The target was a type II toxin-antitoxin system HicA family toxin from the DPANN group.

Target sequence: MRLTPIDANRLVKVLGLIGYFPVRQRGSHLILENQQTRKITVVPMRGKDVGVGLLGMILKEVGLSKEEYHRLLVKV

Starting nanobody, numbered sequentially rather than by an antibody scheme: QLQLVESGGGLVQAGGSMRLSCAASRNIIRLEMGWHRQAPGKQRELVAKIIGVITEYADSVKGRFTISRDNTKNTVYLQMNSLKVEDTAVYYCAAYSYSAARDYWGQGTQVTVSS

Co-folded model of the target and the binder:
């Protein structure tokens, strides 16, 4: 399945399902930390959607395959 | 299961202040906590929310209301200053769990602002 742009708030909820929680906001950037691994990822909240390129980078950073991502997306 | 119990509502004169409390039955440190309100004949609306240290307010209450949390007491507060008759509503405490993708709601507390 290919990636499409996603609403930033919806992406944050998907990341929540794999353990990421918003811990800080710096301007339009929401910083999330995985409670178990201590890994950090950043979601820009400005604008309407997170584009496919940045989405792909975030998914790779957090260790989600495209298949896993699409399964989680149904839940949020 | 998460239980939320609001307190602190009641009758207050316009221009006055009131503080609402929301006691949670478990740790709230990783929850998005918030206050919503519903006036008669209107839809429930977000008043304020807090995620860690990040806060967001409805335009109608900015500068007058302050949300805060005390994680050691599992309690969220709403300080309401410069109250107006239009702030009259039932106020609900809410929580969102990112890990469970689930909302939780309190039973609500009535706030009545008299002129």
């Amino acid at each position: 399945m290919r990636l499409t742009p996603i609403d930033a708030n919806r992406l944050v909820k998907v990341l929540g399902l794999i353990g990421y929680f918003p811990v800080r906001q710096r301007g339009s950037h929401l910083i999330l930390e995985n409670q178990q691994t201590r890994k950090i990822t950043v979601v820009p909240m400005r604008g309407k959607d997170v584009g496919v390129g940045l989405l792909g980078m975030i998914l790779k950073e957090v260790g989600l395959s495209k298949e896993e991502y699409h399964r989680l997306l149904v839940k949020v | 299961q998460l239980q939320l119990v609001e307190s602190g509502g009641g009758l207050v004169q316009a221009g006055g202040s009131m503080r609402l409390s929301c006691a949670a039955s478990r740790n709230i440190i990783r929850l998005e906590m918030g206050w919503h309100r519903q006036a008669p004949g209107k839809q429930r609306e977000l008043v304020a929310k807090i995620i860690g240290v990040i806060t967001e307010y409805a335009d109608s209450v900015k500068g007058r209301f302050t949300i805060s949390r005390d994680n050691t007491k599992n309690t969220v507060y709403l300080q309401m200053n410069s109250l107006k008759v239009e702030d009259t509503a039932v106020y609900y405490c809410a929580a969102y769990s990112y890990s469970a993708a689930r909302d939780y709601w309190g039973q609500g507390t009535q706030v009545t602002v008299s002129s």

All structures and binding effects described here were computed, and none was measured.

The first mutant carried I54T, in the binder's CDR2, where Ile54 had rested against the target's Arg24 and Gln25. The mutation was predicted to diminish binding greatly. No reliable bound arrangement emerged, so the contacts of Thr54 were unknown. Arginine and glutamine have hydrocarbon stems beneath their polar tips, and isoleucine probably covered these better than the smaller, more polar threonine could.

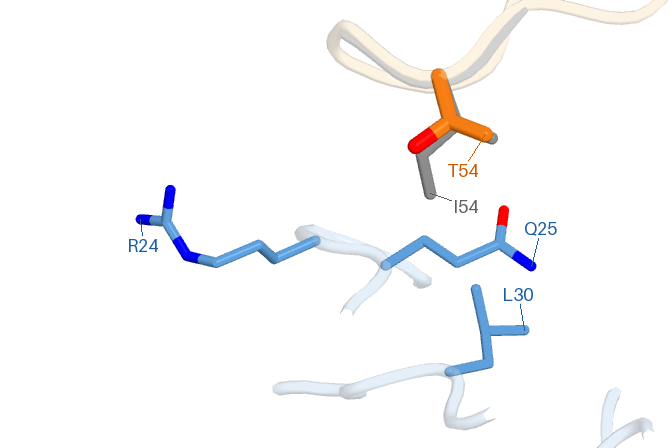
I54T laid onto the parent's pose, with the old side chain gray, the new one orange, and target residues Arg24, Gln25 and Leu30 blue. These views use one predicted model apiece and draw its polar contacts as dashes; the text follows the consensus of the predictions, so the two can differ.

R30F changed a CDR1 arginine that lay against the target's Phe21 and Gln35 and hydrogen-bonded to the latter. It was predicted to be very harmful. The mutant could not be placed on the target with confidence. Phenylalanine offers packing surface but no polar group, which may have suited this partly polar site poorly.

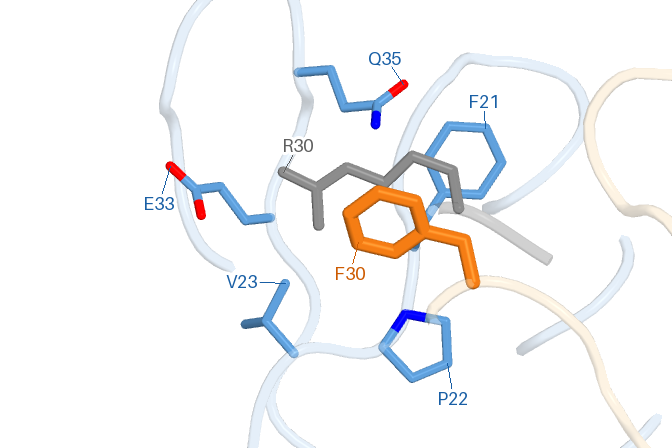
R30F, with target residues Phe21, Pro22, Val23, Glu33 and Gln35.

I51V and G52T came together in CDR2. The binder's Ile51 had contacted the target's Phe21 and Pro22, while Gly52 had no lasting partner. The pair was predicted to boost binding greatly, and this mutant became the parent. Val51 kept both contacts with one carbon fewer, and Thr52 now met the target's Phe21. Trimming one side chain while adding another next door plausibly gave a closer fit around that aromatic ring, although this comparison could not divide the credit.

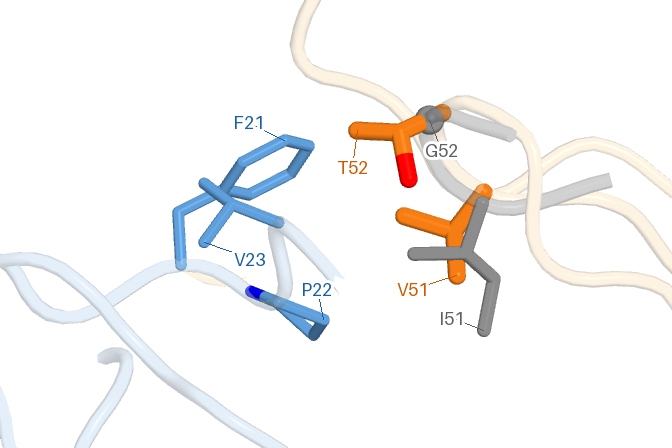
I51V and G52T, with target residues Phe21, Pro22 and Val23.

The next mutant combined Y98S and A101D in CDR3. In the parent, Tyr98 lay against the target's Val12, Phe21 and Pro22, and Ala101 against its Leu17. Together the mutations were predicted to diminish binding severely, and no trustworthy complex was obtained. Removing a large ring from a hydrophobic patch and placing a charge beside a leucine could each have been costly, but their effects could not be separated.

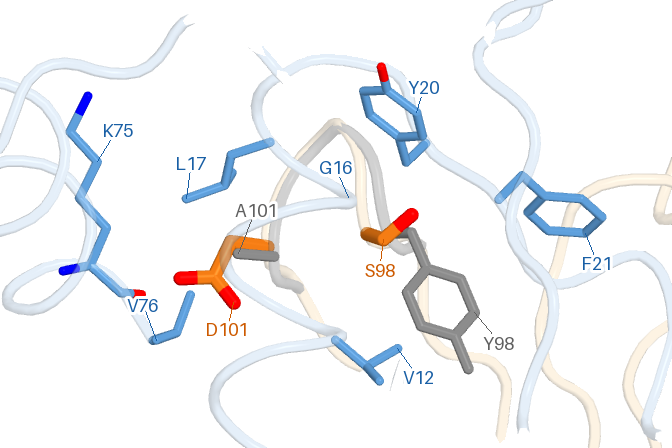
Y98S and A101D laid onto the parent's pose, with target residues including Val12, Gly16, Leu17 and Phe21.

I29E replaced a CDR1 isoleucine that only grazed the target's Phe21. This mutation was predicted to be helpful and was carried forward. Glu29 made equally little contact, so the contacts did not explain the gain. Possibly a charged side chain was more comfortable than a hydrophobic one at the watery edge of the interface.

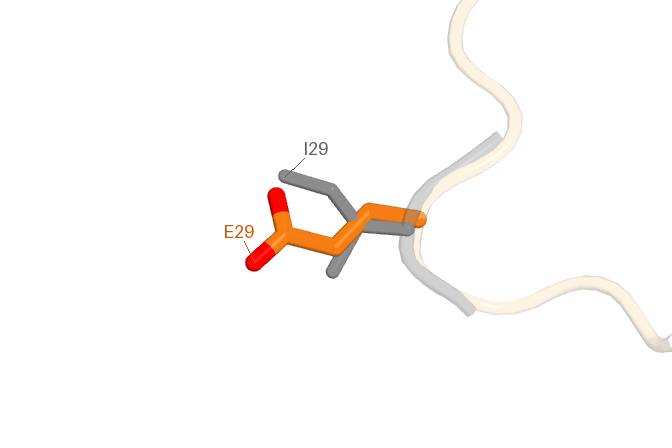
I29E, with no target residue near enough to be drawn.

A100E altered a CDR3 alanine that just brushed the target's Leu17. It was predicted to leave binding essentially unchanged, and the parent was retained. Glu100 brushed the same leucine, while elsewhere the binder's Ile54 lost its contact with the target's Pro22. Position 100 seemed peripheral enough to accept a longer, charged side chain without profiting from it.

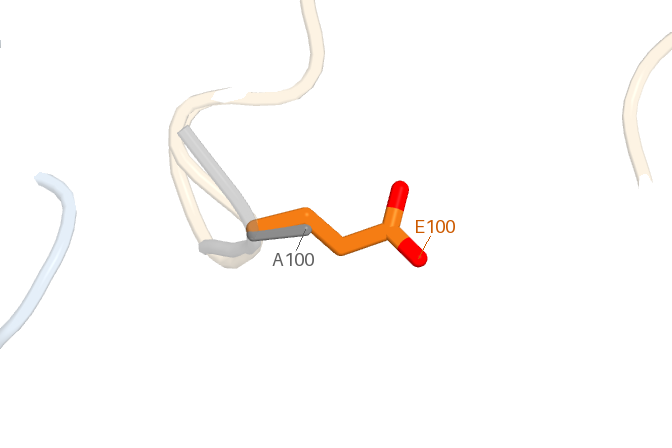
A100E, with no target residue within drawing distance.

V51I and Y98M changed two binder residues that shared the target's Phe21 and Pro22, with Tyr98 also reaching its Val12. The combination was predicted to be highly harmful. The nanobody adopted a different pose, in which both new residues met the target's Ile31 and Ile40, and Ile51 also met its Val42. This relocation suggested that the original patch no longer fitted well, though neither mutation could be blamed alone. New hydrophobic contacts were evidently no guarantee of a better design.

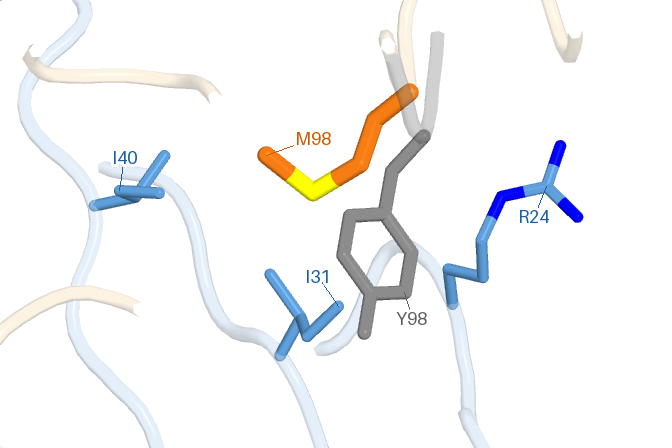
Y98M, with the parent laid onto the mutant's pose and target residues Arg24, Ile31 and Ile40.

I54A and A101G each shortened a side chain. The parent's Ile54 touched the target's Pro22, Arg24 and Gln25, whereas its Ala101 only skimmed the target's Leu17, Lys75 and Val76. These mutations were predicted to diminish binding sharply. Of those partners, Ala54 kept only Gln25, and Gly101 only a faint touch on Leu17. Lost packing at position 54 was a plausible cause, but glycine might also have loosened CDR3.

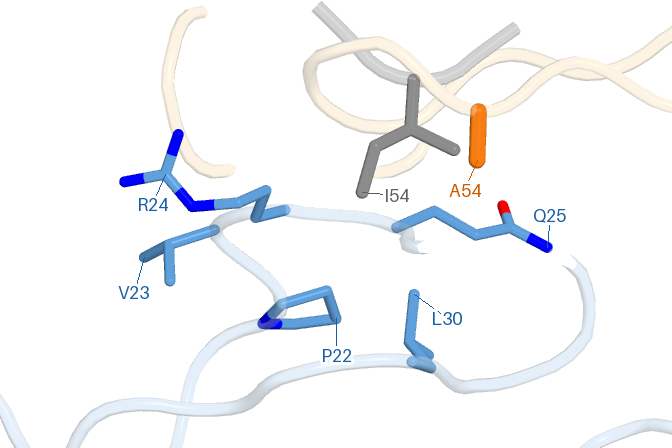
I54A, with target residues Pro22, Val23, Arg24, Gln25 and Leu30.

Y98F removed just the hydroxyl from the binder tyrosine that contacted the target's Val12, Phe21 and Pro22. The change was predicted to be very harmful. Phe98 stayed against Phe21 and Pro22 but no longer reached Val12. The hydroxyl may have helped the side chain span the patch or held the ring at a suitable angle; no hydrogen bond to the target was identified to account for so large an effect.

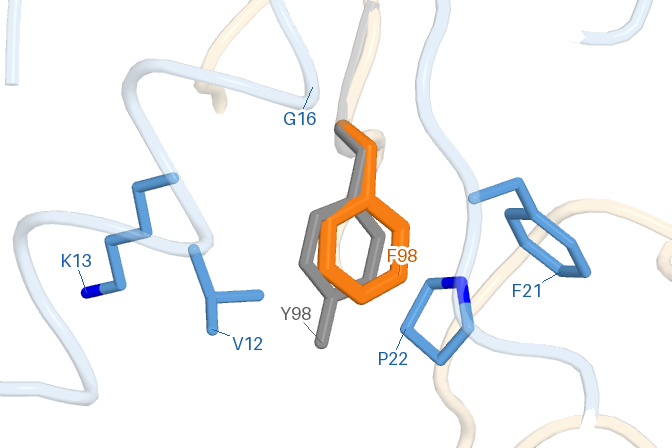
Y98F, with target residues Val12, Lys13, Gly16, Phe21 and Pro22.

I54T was then made in the current parent, where Ile54 lay across the target's Pro22, Arg24 and Gln25. As before, it was predicted to diminish binding greatly. Thr54 exchanged that packing for a hydrogen bond to the target's Gln25. Nearby, the binder's Thr52 gained a hydrogen bond to the backbone of the target's Pro22, but both it and Val51 came away from the target's Phe21. Polar groups must give up water to pair with each other, so the new bonds probably repaid little of the lost hydrophobic contact.

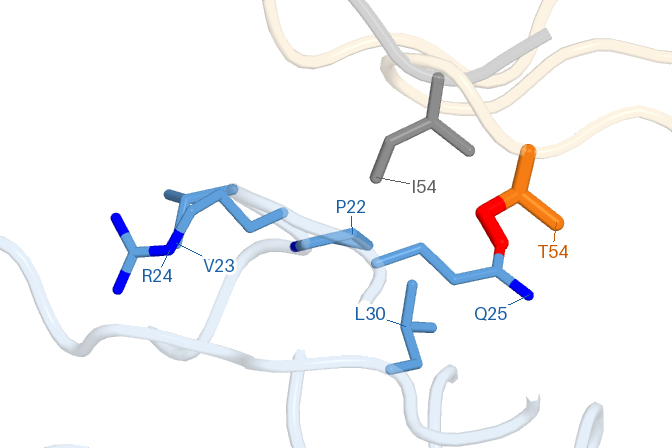
I54T, with target residues Pro22, Val23, Arg24, Gln25 and Leu30.

V51M put a longer, flexible side chain where the binder's valine had met the target's Phe21 and Pro22. This was predicted to be severely harmful. The modelling gave no dependable pose from which to read contacts. One possibility was that methionine needed more room than this site offered.

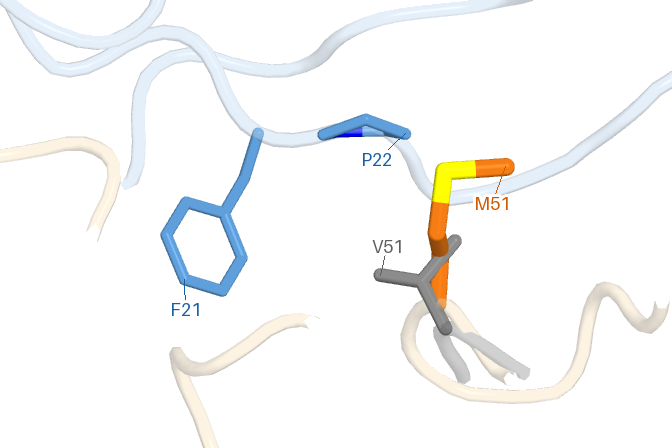
V51M, with target residues Phe21 and Pro22.

S97D changed a CDR3 serine that had no consistent contact with the target. It was predicted to boost binding, and the mutant became the new parent. Asp97 had no consistent contact either, but the neighbouring Tyr98 gained packing against the target's Lys13, while the binder's Ile54 lost the target's Pro22. The benefit was therefore probably indirect. Aspartate might have adjusted the loop's shape, or its negative charge might have attracted that lysine from a distance.

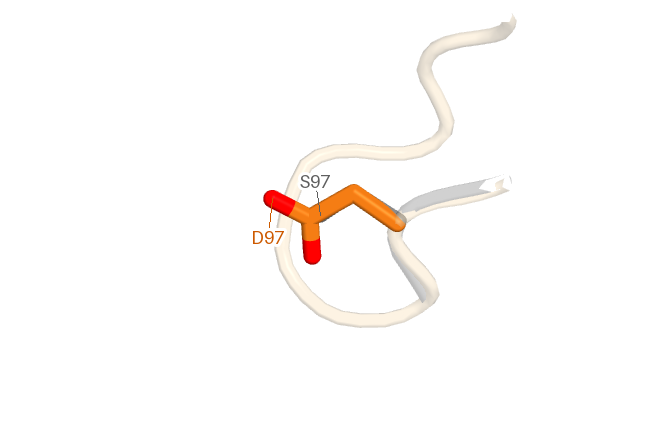
S97D, with no target residue close enough to appear.

I54N was paired with S99L. The binder's Ile54 had rested on the target's Arg24 and Gln25, and Ser99 in CDR3 had lightly touched the target's Gly16 and Leu17. The pair was predicted to diminish binding substantially. Asn54 packed against Gln25 and hydrogen-bonded to it but lost Arg24, while Leu99 added only a glancing contact with the target's Gly19. The result fitted a preference for hydrophobic bulk at position 54, although the leucine could have contributed.

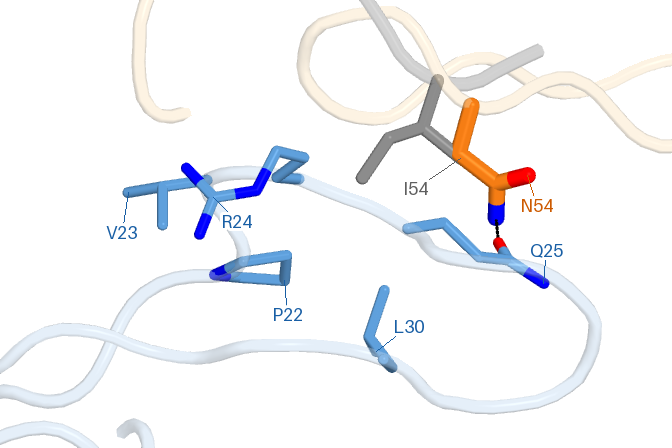
I54N, with target residues Pro22, Val23, Arg24, Gln25 and Leu30.

Y96F took the hydroxyl from a CDR3 tyrosine that leaned on the target's Lys13. The prediction was that this would be very harmful. Phe96 still touched the lysine, but the binder's Tyr98 no longer did, and its Ile54 regained the target's Pro22. These shifts reversed the ones that had accompanied S97D. The hydroxyl may thus have helped to organize CDR3 around the lysine, a role that the contacts of position 96 alone would not have revealed.

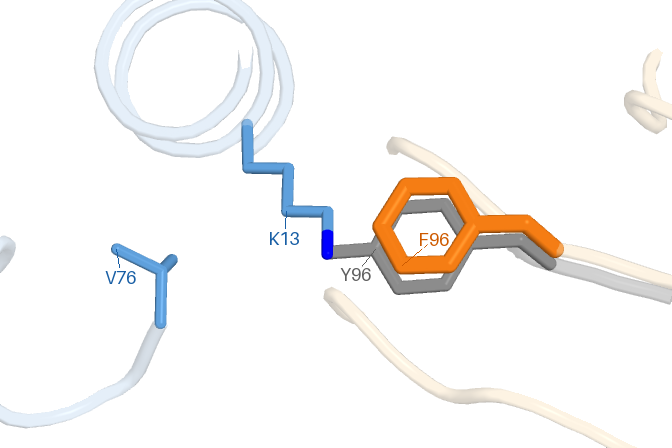
Y96F, with target residues Lys13 and Val76.

V51I, on its own, restored the starting residue where valine contacted the target's Phe21 and Pro22. The reversion was predicted to diminish binding. Ile51 kept both partners, yet in CDR3 Tyr98 lost the target's Pro22 and Ala101 lost its packing on the target's Leu17. The extra carbon seemed to disturb the seating of the other loop. This mutant also isolated part of the earlier CDR2 pair: with Thr52 present, valine itself was favored over isoleucine.

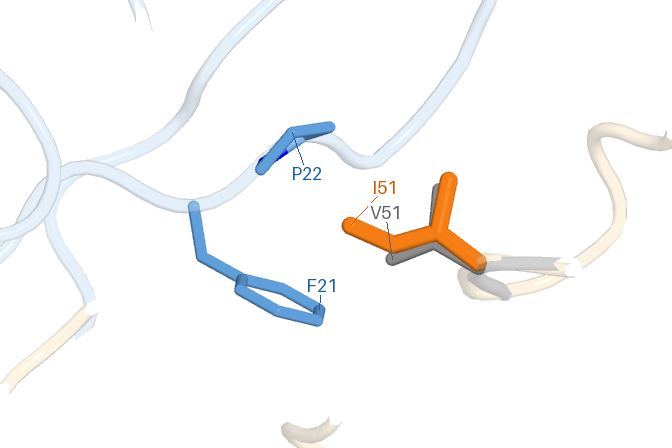
V51I, with target residues Phe21 and Pro22.

V51L placed leucine at the same binder position, in place of the valine against the target's Phe21 and Pro22. It was predicted to be strongly harmful. Leu51 held both contacts, but the binder's Tyr98 lost both. Because positions 51 and 98 shared this patch, a larger residue at 51 probably crowded out the tyrosine, a reading consistent with the isoleucine and methionine mutants.

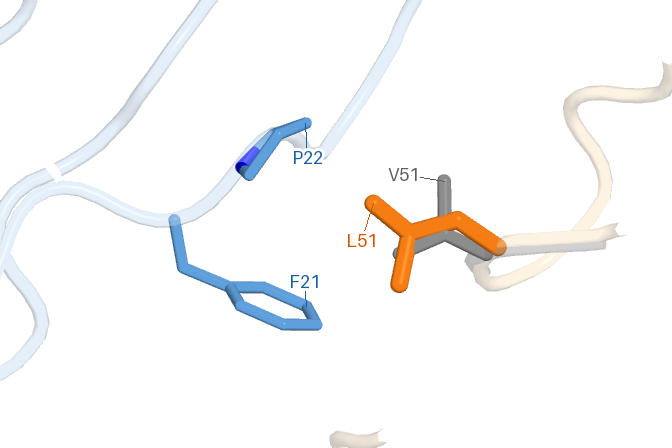
V51L, with target residues Phe21 and Pro22.

R30Y was combined with V51I. The parent's Arg30 contacted the target's Phe21 and Gln35, hydrogen-bonding to the latter, and its Val51 contacted the target's Phe21 and Pro22. The two mutations were predicted to diminish binding. Both new residues kept the packing, but the hydrogen bond disappeared, and CDR3 lost the same contacts as with V51I alone. Since the outcome also resembled that of V51I alone, tyrosine may have cost little at position 30. Its hydroxyl perhaps suited the site better than phenylalanine's bare ring, although those mutants had different parents.

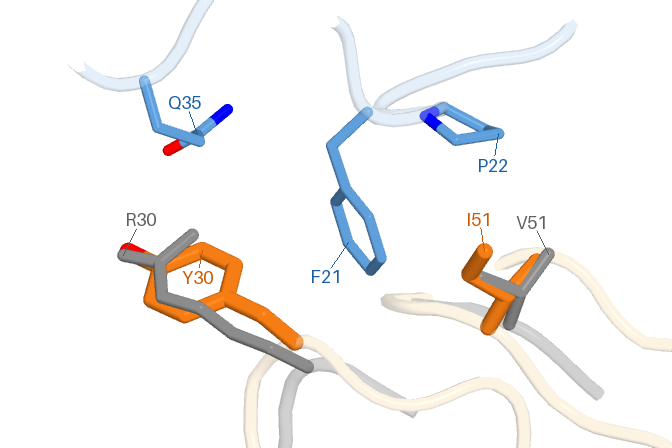
R30Y and V51I, with target residues Phe21, Pro22 and Gln35.

The best design overall was the parent carrying I29E, I51V, G52T and S97D. Together these mutations were predicted to boost binding greatly over the starting nanobody, and the interface was modelled with confidence.

Final sequence: QLQLVESGGGLVQAGGSMRLSCAASRNIERLEMGWHRQAPGKQRELVAKIVTVITEYADSVKGRFTISRDNTKNTVYLQMNSLKVEDTAVYYCAAYDYSAARDYWGQGTQVTVSS

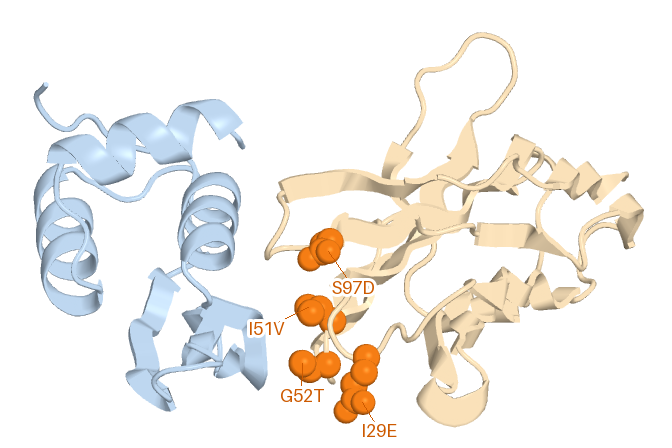
The whole final complex, with the target pale blue, the binder pale orange and the side chains that differ from the start as orange spheres.

The predictions favored a binder that gathered all three CDRs around the target's Phe21, with CDR2 and CDR3 also covering its Pro22. In CDR2, that meant a compact valine at 51, accompanied by threonine at 52, and a hydrophobic isoleucine at 54 against the target's Arg24 and Gln25. In CDR3, it meant tyrosines, hydroxyls included, at both 96 and 98. The first lay on the target's Lys13, and the second bridged from the target's helical Val12, Lys13 and Gly16 to Phe21 and Pro22 on its strand. The binder's small Ala101 met the target's Leu17, and Arg30 in CDR1 combined packing with a hydrogen bond to the target's Gln35. Acidic residues were favored at binder positions 29 and 97, despite little or no direct contact, and glutamate was tolerated at 100.

The changes to avoid in the binder, by the same predictions, were larger side chains at 51, smaller or more polar ones at 54, and phenylalanine at 30, 96 or 98. Preserving close packing appeared to matter more than adding hydrogen bonds, and a mutation that kept its own contacts could still be unfavorable when other binder residues lost theirs.